A proline on a helix, flanked by a glutamine and a leucine, is the landmark of this site on an ArsR family transcriptional regulator from Actinomycetes. The binder is a nanobody. Every structure here is computed, and every verdict on binding comes from prediction rather than measurement.

Target sequence: MDAEPGLAEAAQLFKVLGNESRLGLLQLIGAEPRTVGALVEATGMSQPLVSQHLRTLRQGGLVTASRAGKEVTYRLVDHHVAHVIADALIHVREPVAAESADETPSHSAQSEHKETA

Starting nanobody: EVQLVESGGGLVQPGGSLRLSCAASGFTISNYDMAWFRQAPGKEREFVAESRDEGSAKYGASVVGRFTMSRDDSKNTVYLQMNSLRAEDTAVYYCAAFIPGDYDPLSDYWGQGTLVTVSS

Here is the predicted structure of the unmutated complex.
Amino acid sequence: MDAEPGLAEAAQLFKVLGNESRLGLLQLIGAEPRTVGALVEATGMSQPLVSQHLRTLRQGGLVTASRAGKEVTYRLVDHHVAHVIADALIHVREPVAAESADETPSHSAQSEHKETA
Amino acid sequence: EVQLVESGGGLVQPGGSLRLSCAASGFTISNYDMAWFRQAPGKEREFVAESRDEGSAKYGASVVGRFTMSRDDSKNTVYLQMNSLRAEDTAVYYCAAFIPGDYDPLSDYWGQGTLVTVSS
């Protein structure tokens, strides 16, 4: 059980990613490095909330901060983070992810009917 | 020396009320966006409320309608009135100060927190 290295850290990573606001911030940062001000403006979230989410993301190892003059700019630590998010978004948008409910009635016996066991 | 000191925490029954205070020293809060955060054991820190100036506040979804943040800039103090308390409101509550438009993380000030326990 405890012999699988990295599972605990990966589970923690997904807990950090399991927040809509943080996913939105990561999408913006993944498209290009962003300041907190740009993130506040793009999302409409308050500065304290954006700043706290960015702290969570940085502590989670998902973003880094760098200073250029008076501004602090955030960027993804690597492309693996961007790929995980992109794949999740692709997955949830696939027609099969909706269980084909719009193509067949929900609670449809058609699938059950076809499997006459 | 810059300090934010929270007080007013304690044990309260579900449905009860508490009022938290945060006294600032070493700076004047009038130039700051003041905020409350909370952290329950084993959970991440959660945004509760912010106030840019007297008479205005924004709230996290989990507390809107139940909590009211206010500030008295002349007393250098912010408050959090917590009503209709629930077990899930149990947490350490932190006061924080952010300079509006200054995105340097070293410009943030944080208090040490005050514990609120909602339990029957």

Numbering runs sequentially along each chain, with no antibody scheme. That proline is the target's Pro48, and the nanobody initially surrounds it with Asp33, Ala35, Phe37, Glu50 and Phe98. The long CDR3 loop reaches the target's Gln47, Arg55 and a nearby strand. Each candidate carries substitutions in the nanobody and is compared with the parent, the best design so far.

Does E50D improve or worsen binding to the target?

Prediction: It improves it. In CDR2, Glu50 rests against the target's Ser46 and Pro48. Aspartate, one carbon shorter, keeps the proline contact and forms a hydrogen bond to Ser46, while the binder's Lys58 also settles against that serine. The shorter reach probably places the carboxylate better. This candidate becomes the parent.

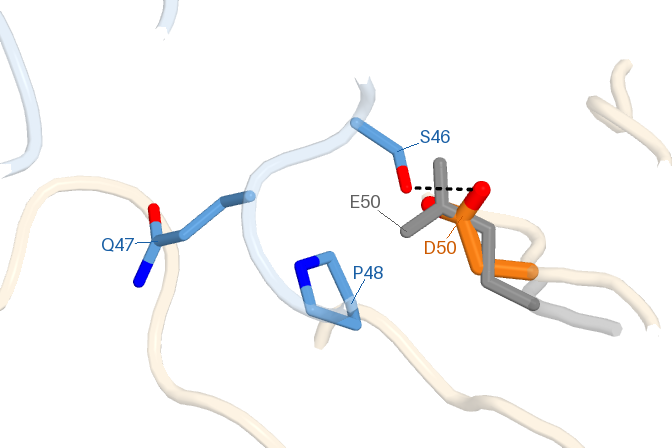
E50D beside the target's Ser46, Gln47 and Pro48, with the old side chain gray, the new one orange and target residues blue. In every panel, a dashed line is a polar contact in that particular model; only those that persist from model to model count as bonds in the text.

True or false: D50E+K58T would cost the nanobody some binding.

Prediction: True, binding is lost. Glutamate at 50 still touches the target's Ser46 and Pro48 but gives up the hydrogen bond. Also in CDR2, the short Thr58 only grazes Ser46, where lysine lay against it. Either change could contribute, and neither is kept.

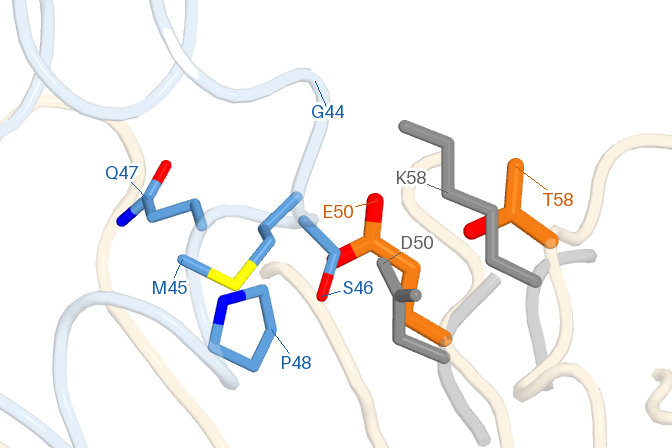
D50E+K58T near the target's stretch from Gly44 to Pro48.

Is D50E+P105L an improvement over the parent?

Prediction: No, it is a step backward. In CDR3, Leu105 keeps proline's backbone hydrogen bond to the target's Arg55 and trades contact with Val72 for Ser51, Leu54 and Arg55. Meanwhile, the target's Ser46 loses its hydrogen bond from position 50 and its contact with Lys58. Those losses may outweigh the new packing, but leucine's own effect is unresolved.

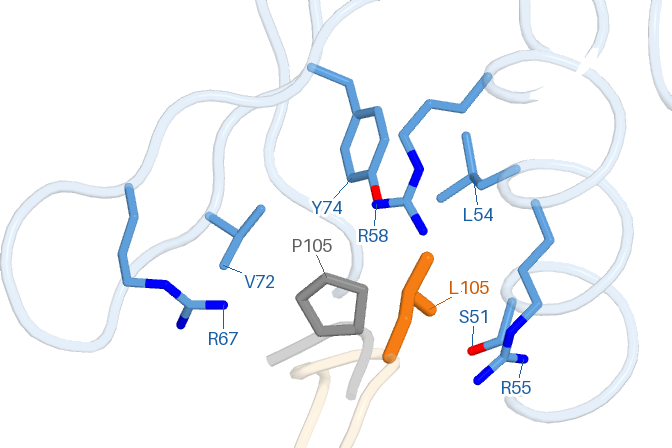
P105L among the target's Ser51, Leu54, Arg55, Arg58 and Val72.

Can A35K out-bind the parent?

Prediction: No, it falls far short. Ala35, in CDR1, sets its methyl group against the target's Pro48. With lysine there, no reliable bound arrangement emerges. A long, charged side chain probably cannot fit into so close and nonpolar a space.

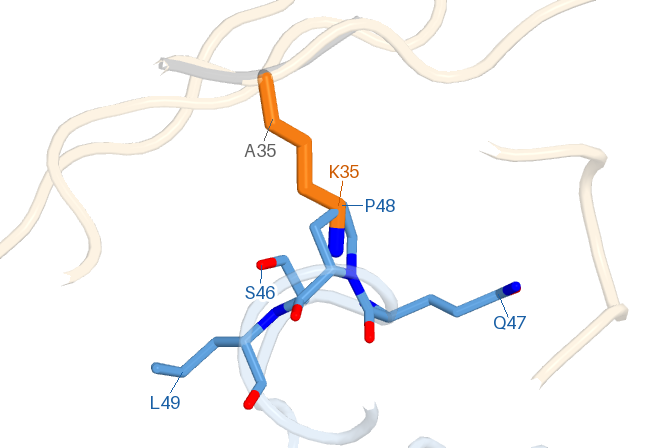
A35K laid onto the parent's pose, beside the target's Ser46, Gln47, Pro48 and Leu49.

Claim: D33L+D102S and the parent bind about equally. True or false?

Prediction: False; the candidate binds worse. In CDR1, Leu33 adds contact with the target's Gln47 to aspartate's contact with Pro48. In CDR3, Ser102 makes a backbone hydrogen bond to Gln47, which Asp102 only brushed. The binder's Lys58 leaves Ser46, but with gains elsewhere, the contacts do not clearly explain the decline.

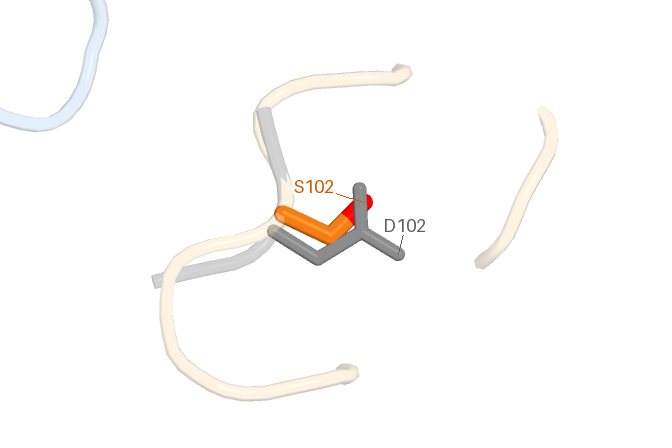
The D102S substitution, with no target residue close enough to be drawn.

Does P100L help or hurt binding?

Prediction: Neither; it looks neutral. Proline and leucine at this CDR3 position both merely skim the target's Gln47. The neighbouring Gly101 loses its backbone hydrogen bond to Gln47, at no evident cost. Position 100 seems to have some latitude, and the parent stays.

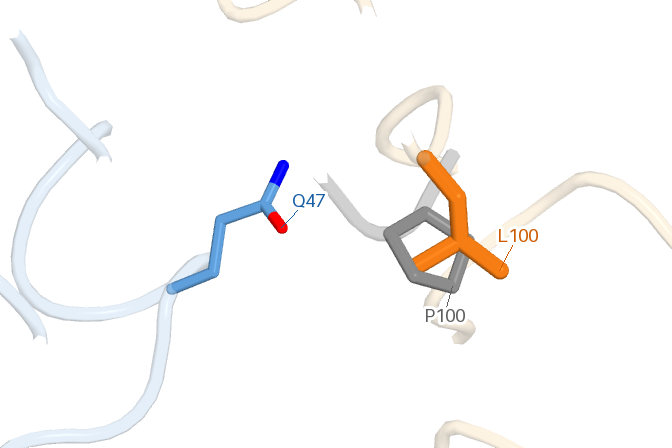
P100L beside the target's Gln47.

True or false: A35I+K58T+P105Q+D108E would give up some binding.

Prediction: True, and the loss is large. In the parent, Ala35 meets the target's Pro48, Lys58 meets Ser46, Pro105 touches Val72 and hydrogen-bonds to Arg55, and CDR3's Asp108 forms a salt bridge with Arg55. The candidate has no dependable pose to compare. Crowding by the branched Ile35 would fit the A35K result, but no single substitution can be blamed.

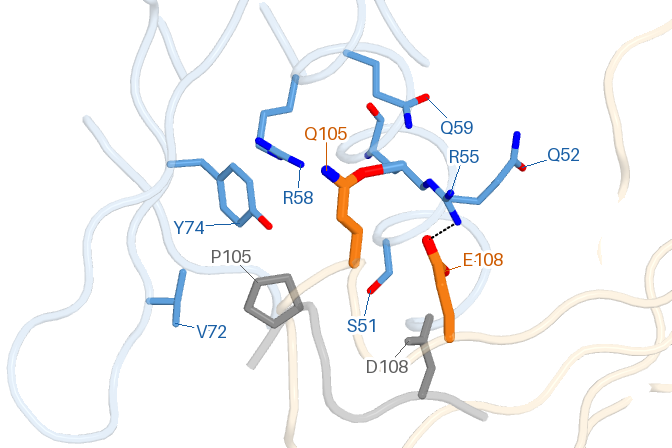
P105Q+D108E near the target's Ser51, Gln52, Arg55, Arg58 and Val72.

Does I29F+N31G+D50E+I99K improve on the parent?

Prediction: No, it loses ground. CDR1 positions 29 and 31 make no lasting target contact before or after. In CDR3, Lys99 preserves isoleucine's hydrogen bond to the target's Gln47, which uses the backbone. The visible damage is again at Ser46, which loses both the hydrogen bond from position 50 and contact with Lys58, making D50E the likeliest cause.

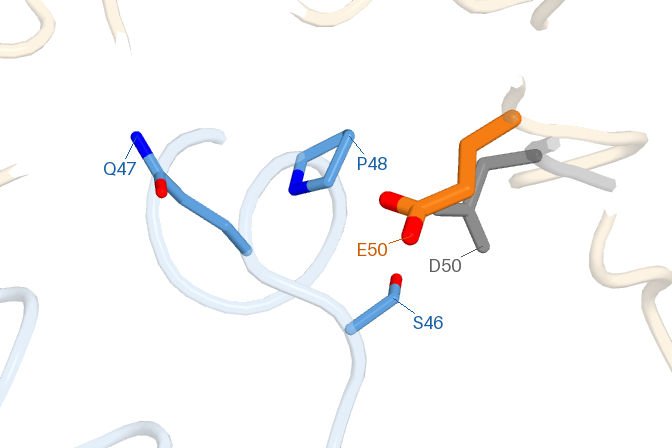
D50E next to the target's Ser46, Gln47 and Pro48.

Can F98P bind more tightly than the parent?

Prediction: No, it falls well behind. Phe98, near the base of CDR3, lies against the target's Pro48 and Ser51, and aromatic rings make good partners for proline. With the substitution, the complex cannot be modelled with confidence. Proline removes that broad surface and restricts the backbone, and either could be responsible.

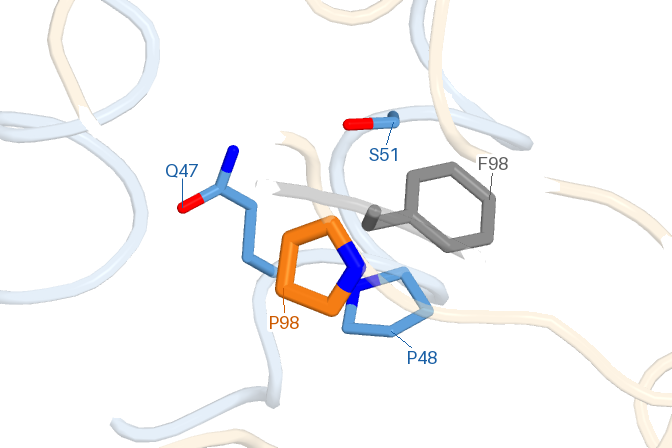
F98P beside the target's Gln47, Pro48 and Ser51.

Claim: D33F+R52N+F98H+Y103W binds about as well as the parent. True or false?

Prediction: False; it binds far worse. The parent's Asp33 and Phe98 touch the target's Pro48, CDR3's Tyr103 lies on Val36 and Gly37, and CDR2's Arg52 has no persistent contact. No trustworthy pose remains afterward. The smaller, more polar His98 may cover the proline poorly, or Trp103 may be too bulky, but the effects cannot be separated.

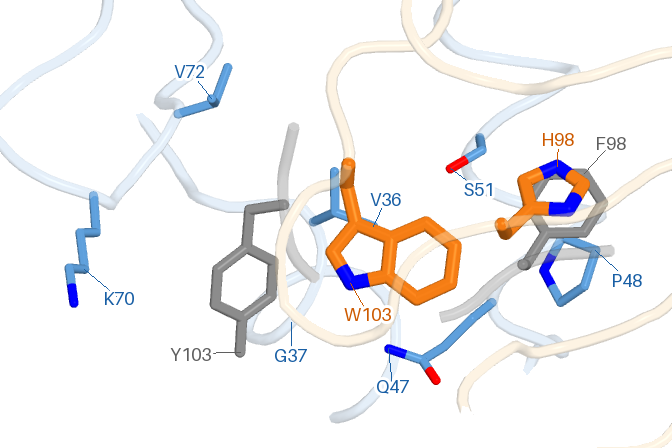
Y103W+F98H with the target's Val36, Gly37, Gln47, Pro48 and Ser51.

Does I99K+Y103G strengthen or weaken binding?

Prediction: It strengthens it. Lys99 retains the backbone hydrogen bond to the target's Gln47. Gly103 gives up tyrosine's packing on Val36 and Gly37 and instead makes a backbone hydrogen bond to Tyr74. Glycine's flexibility may let the loop approach that strand, although neither substitution is tested alone. Both pass into the new parent.

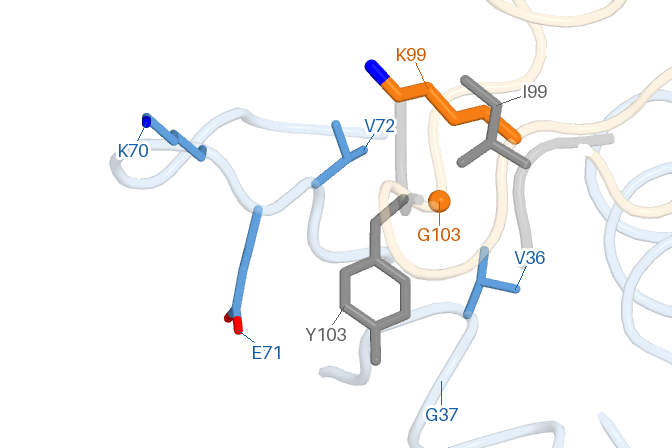
Y103G+I99K near the target's Val36, Gly37, Lys70, Glu71 and Val72.

True or false: F98K+G101Y+G103R+D108N would sacrifice binding.

Prediction: True, a great deal is lost. In the parent, Phe98 covers the target's Pro48, the backbones of Gly101 and Gly103 bond to Gln47 and Tyr74, and Asp108 pairs with Arg55. The candidate finds no convincing placement. Replacing loop glycines with large residues and adding positive charge near an arginine-rich surface are both plausible liabilities, as is losing the ring at 98.

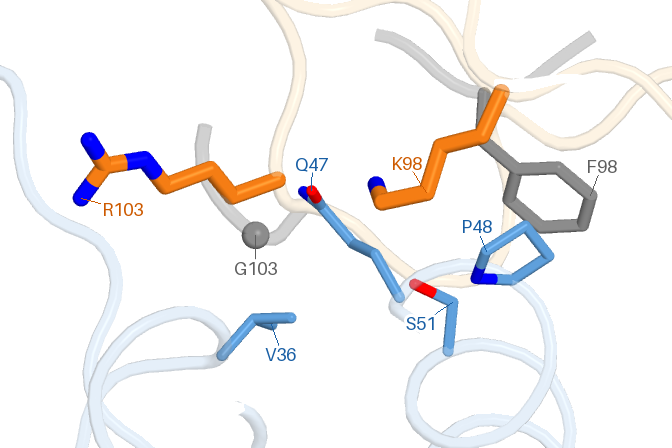
F98K+G103R near the target's Val36, Gln47, Pro48 and Ser51.

Is I29F+D33F+D104N+S107H a step up from the parent?

Prediction: Yes, an improvement. Phe33 lies against the target's Gln47 as well as Pro48, extending aspartate's contact. In CDR3, Asn104 settles on Val72, where Asp104 only skirted Val72 and Arg67. Positions 29 and 107 stay without steady contact. Better packing at 33 and 104 is a reasonable explanation, though the credit belongs to the set, which is carried forward whole.

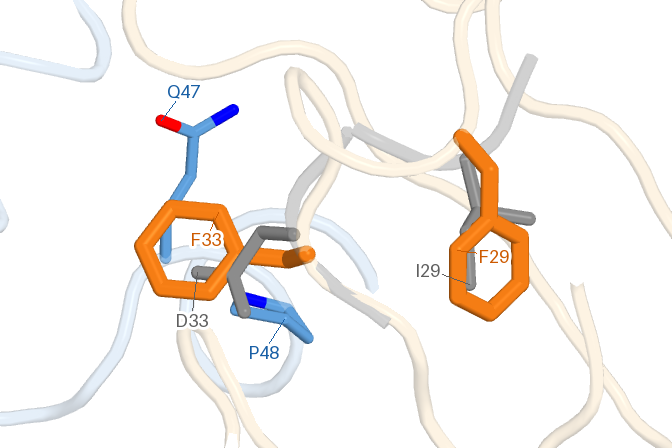
D33F+I29F with the target's Gln47 and Pro48.

Can D50L+P100H out-bind this parent?

Prediction: No, it falls far short. Leu50 touches the target's Pro48 but cannot hydrogen-bond to Ser46 through its side chain. His100, like proline, hardly reaches Gln47. The binder's Ala35 and Phe37 lose Pro48, Asp108 loses its salt bridge, and the framework's Arg45 comes close to the target's like-charged Arg55. Since position 100 tolerated leucine, D50L is the stronger suspect.

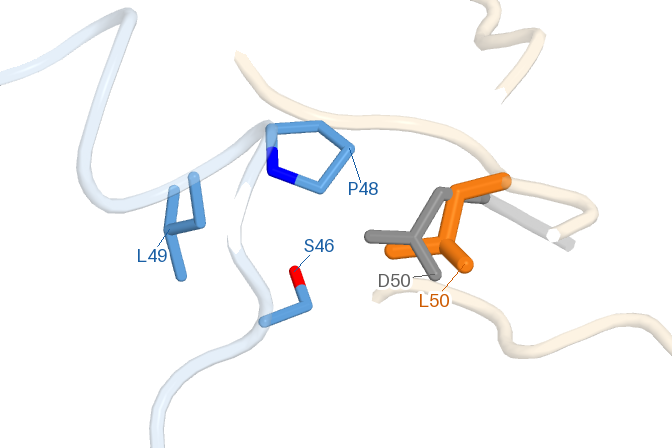
D50L beside the target's Ser46, Pro48 and Leu49.

Claim: D50E alone leaves binding about the same. True or false?

Prediction: False; the candidate binds worse. This time glutamate keeps both the hydrogen bond to the target's Ser46 and the contact with Pro48, yet the binder's Asp108 loses its salt bridge to Arg55. The hydrogen bond alone therefore cannot explain aspartate's advantage. A longer side chain may seat the whole nanobody less well.

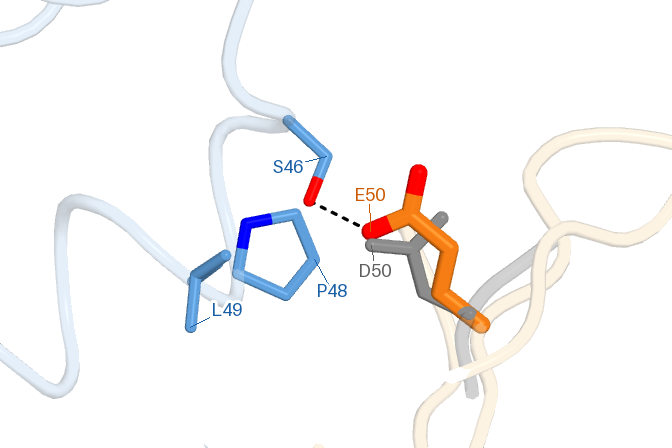
D50E beside the target's Ser46, Pro48 and Leu49.

Does G103N+P105A improve or worsen binding?

Prediction: It worsens it. Asn103 loses glycine's backbone hydrogen bond to the target's Tyr74 and only brushes Lys70 and Val72. Ala105 gives up proline's backbone bond to Arg55 and its packing on Arg58, leaving a faint touch on Tyr74. The pose shifts, suggesting that the flexible glycine, the rigid proline or both help shape this loop.

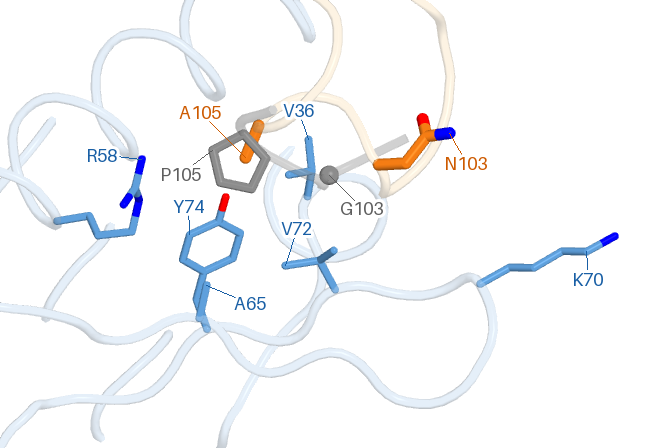
G103N+P105A among the target's Arg58, Lys70, Val72 and Tyr74.

True or false: D50H would cost the nanobody binding.

Prediction: True, and heavily. Histidine still hydrogen-bonds to the target's Ser46 and touches Pro48. However, the binder's Ala35 comes off Pro48, the Asp108 salt bridge breaks, and Arg45 approaches the target's Arg55, where repulsion is likely. As with leucine, a bulkier residue lacking the negative charge appears to disturb the fit well beyond its own position.

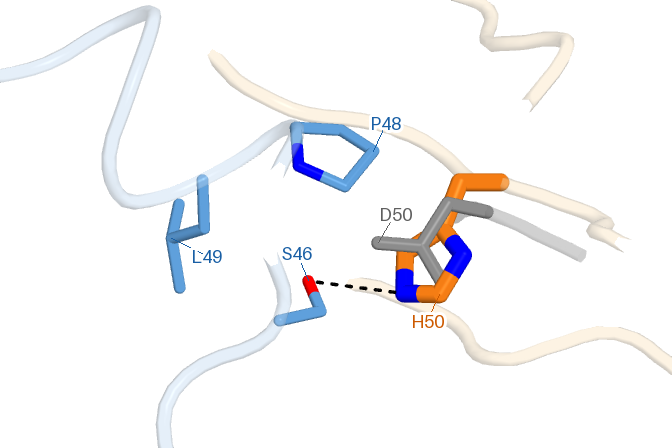
D50H beside the target's Ser46, Pro48 and Leu49.

The best design overall is the last parent, carrying I29F+D33F+E50D+I99K+Y103G+D104N+S107H. It is predicted to bind far better than the starting nanobody, with a confidently modelled interface.

Final nanobody: EVQLVESGGGLVQPGGSLRLSCAASGFTFSNYFMAWFRQAPGKEREFVADSRDEGSAKYGASVVGRFTMSRDDSKNTVYLQMNSLRAEDTAVYYCAAFKPGDGNPLHDYWGQGTLVTVSS

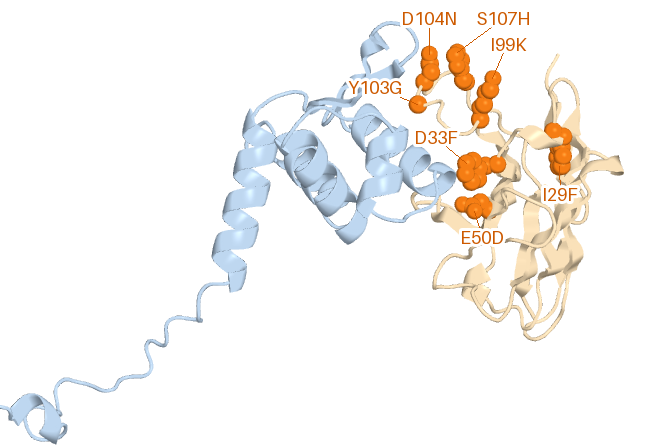
The whole final complex, with the target pale blue, the nanobody pale orange and side chains that differ from the start shown as orange spheres.

The predictions favor a snug, largely aromatic cradle for the target's Pro48, built from the binder's Phe33, Phe37 and Phe98 around a small Ala35. At position 50 they favor aspartate, short and acidic, bonded to the target's Ser46; glutamate, leucine and histidine all fare worse.

In CDR3, the favored design relies on backbone hydrogen bonds: from Lys99, Gly101 and Asp102 to the target's Gln47, from Gly103 to Tyr74, and from Pro105 to Arg55. Asn104 rests on the target's Val72, and the acidic Asp108 pairs with Arg55. The framework contributes too, with Glu44 pairing with the target's Arg22, Phe47 against Leu49 and Trp110 against Gln52, though these positions are never varied.

The predictions argue against bulk at 35 or 50, against losing the phenyl ring at 98, and against replacing Gly103 and Pro105 together. They also disfavor changes that break the Asp108 salt bridge or bring positive charge up to the target's Arg55.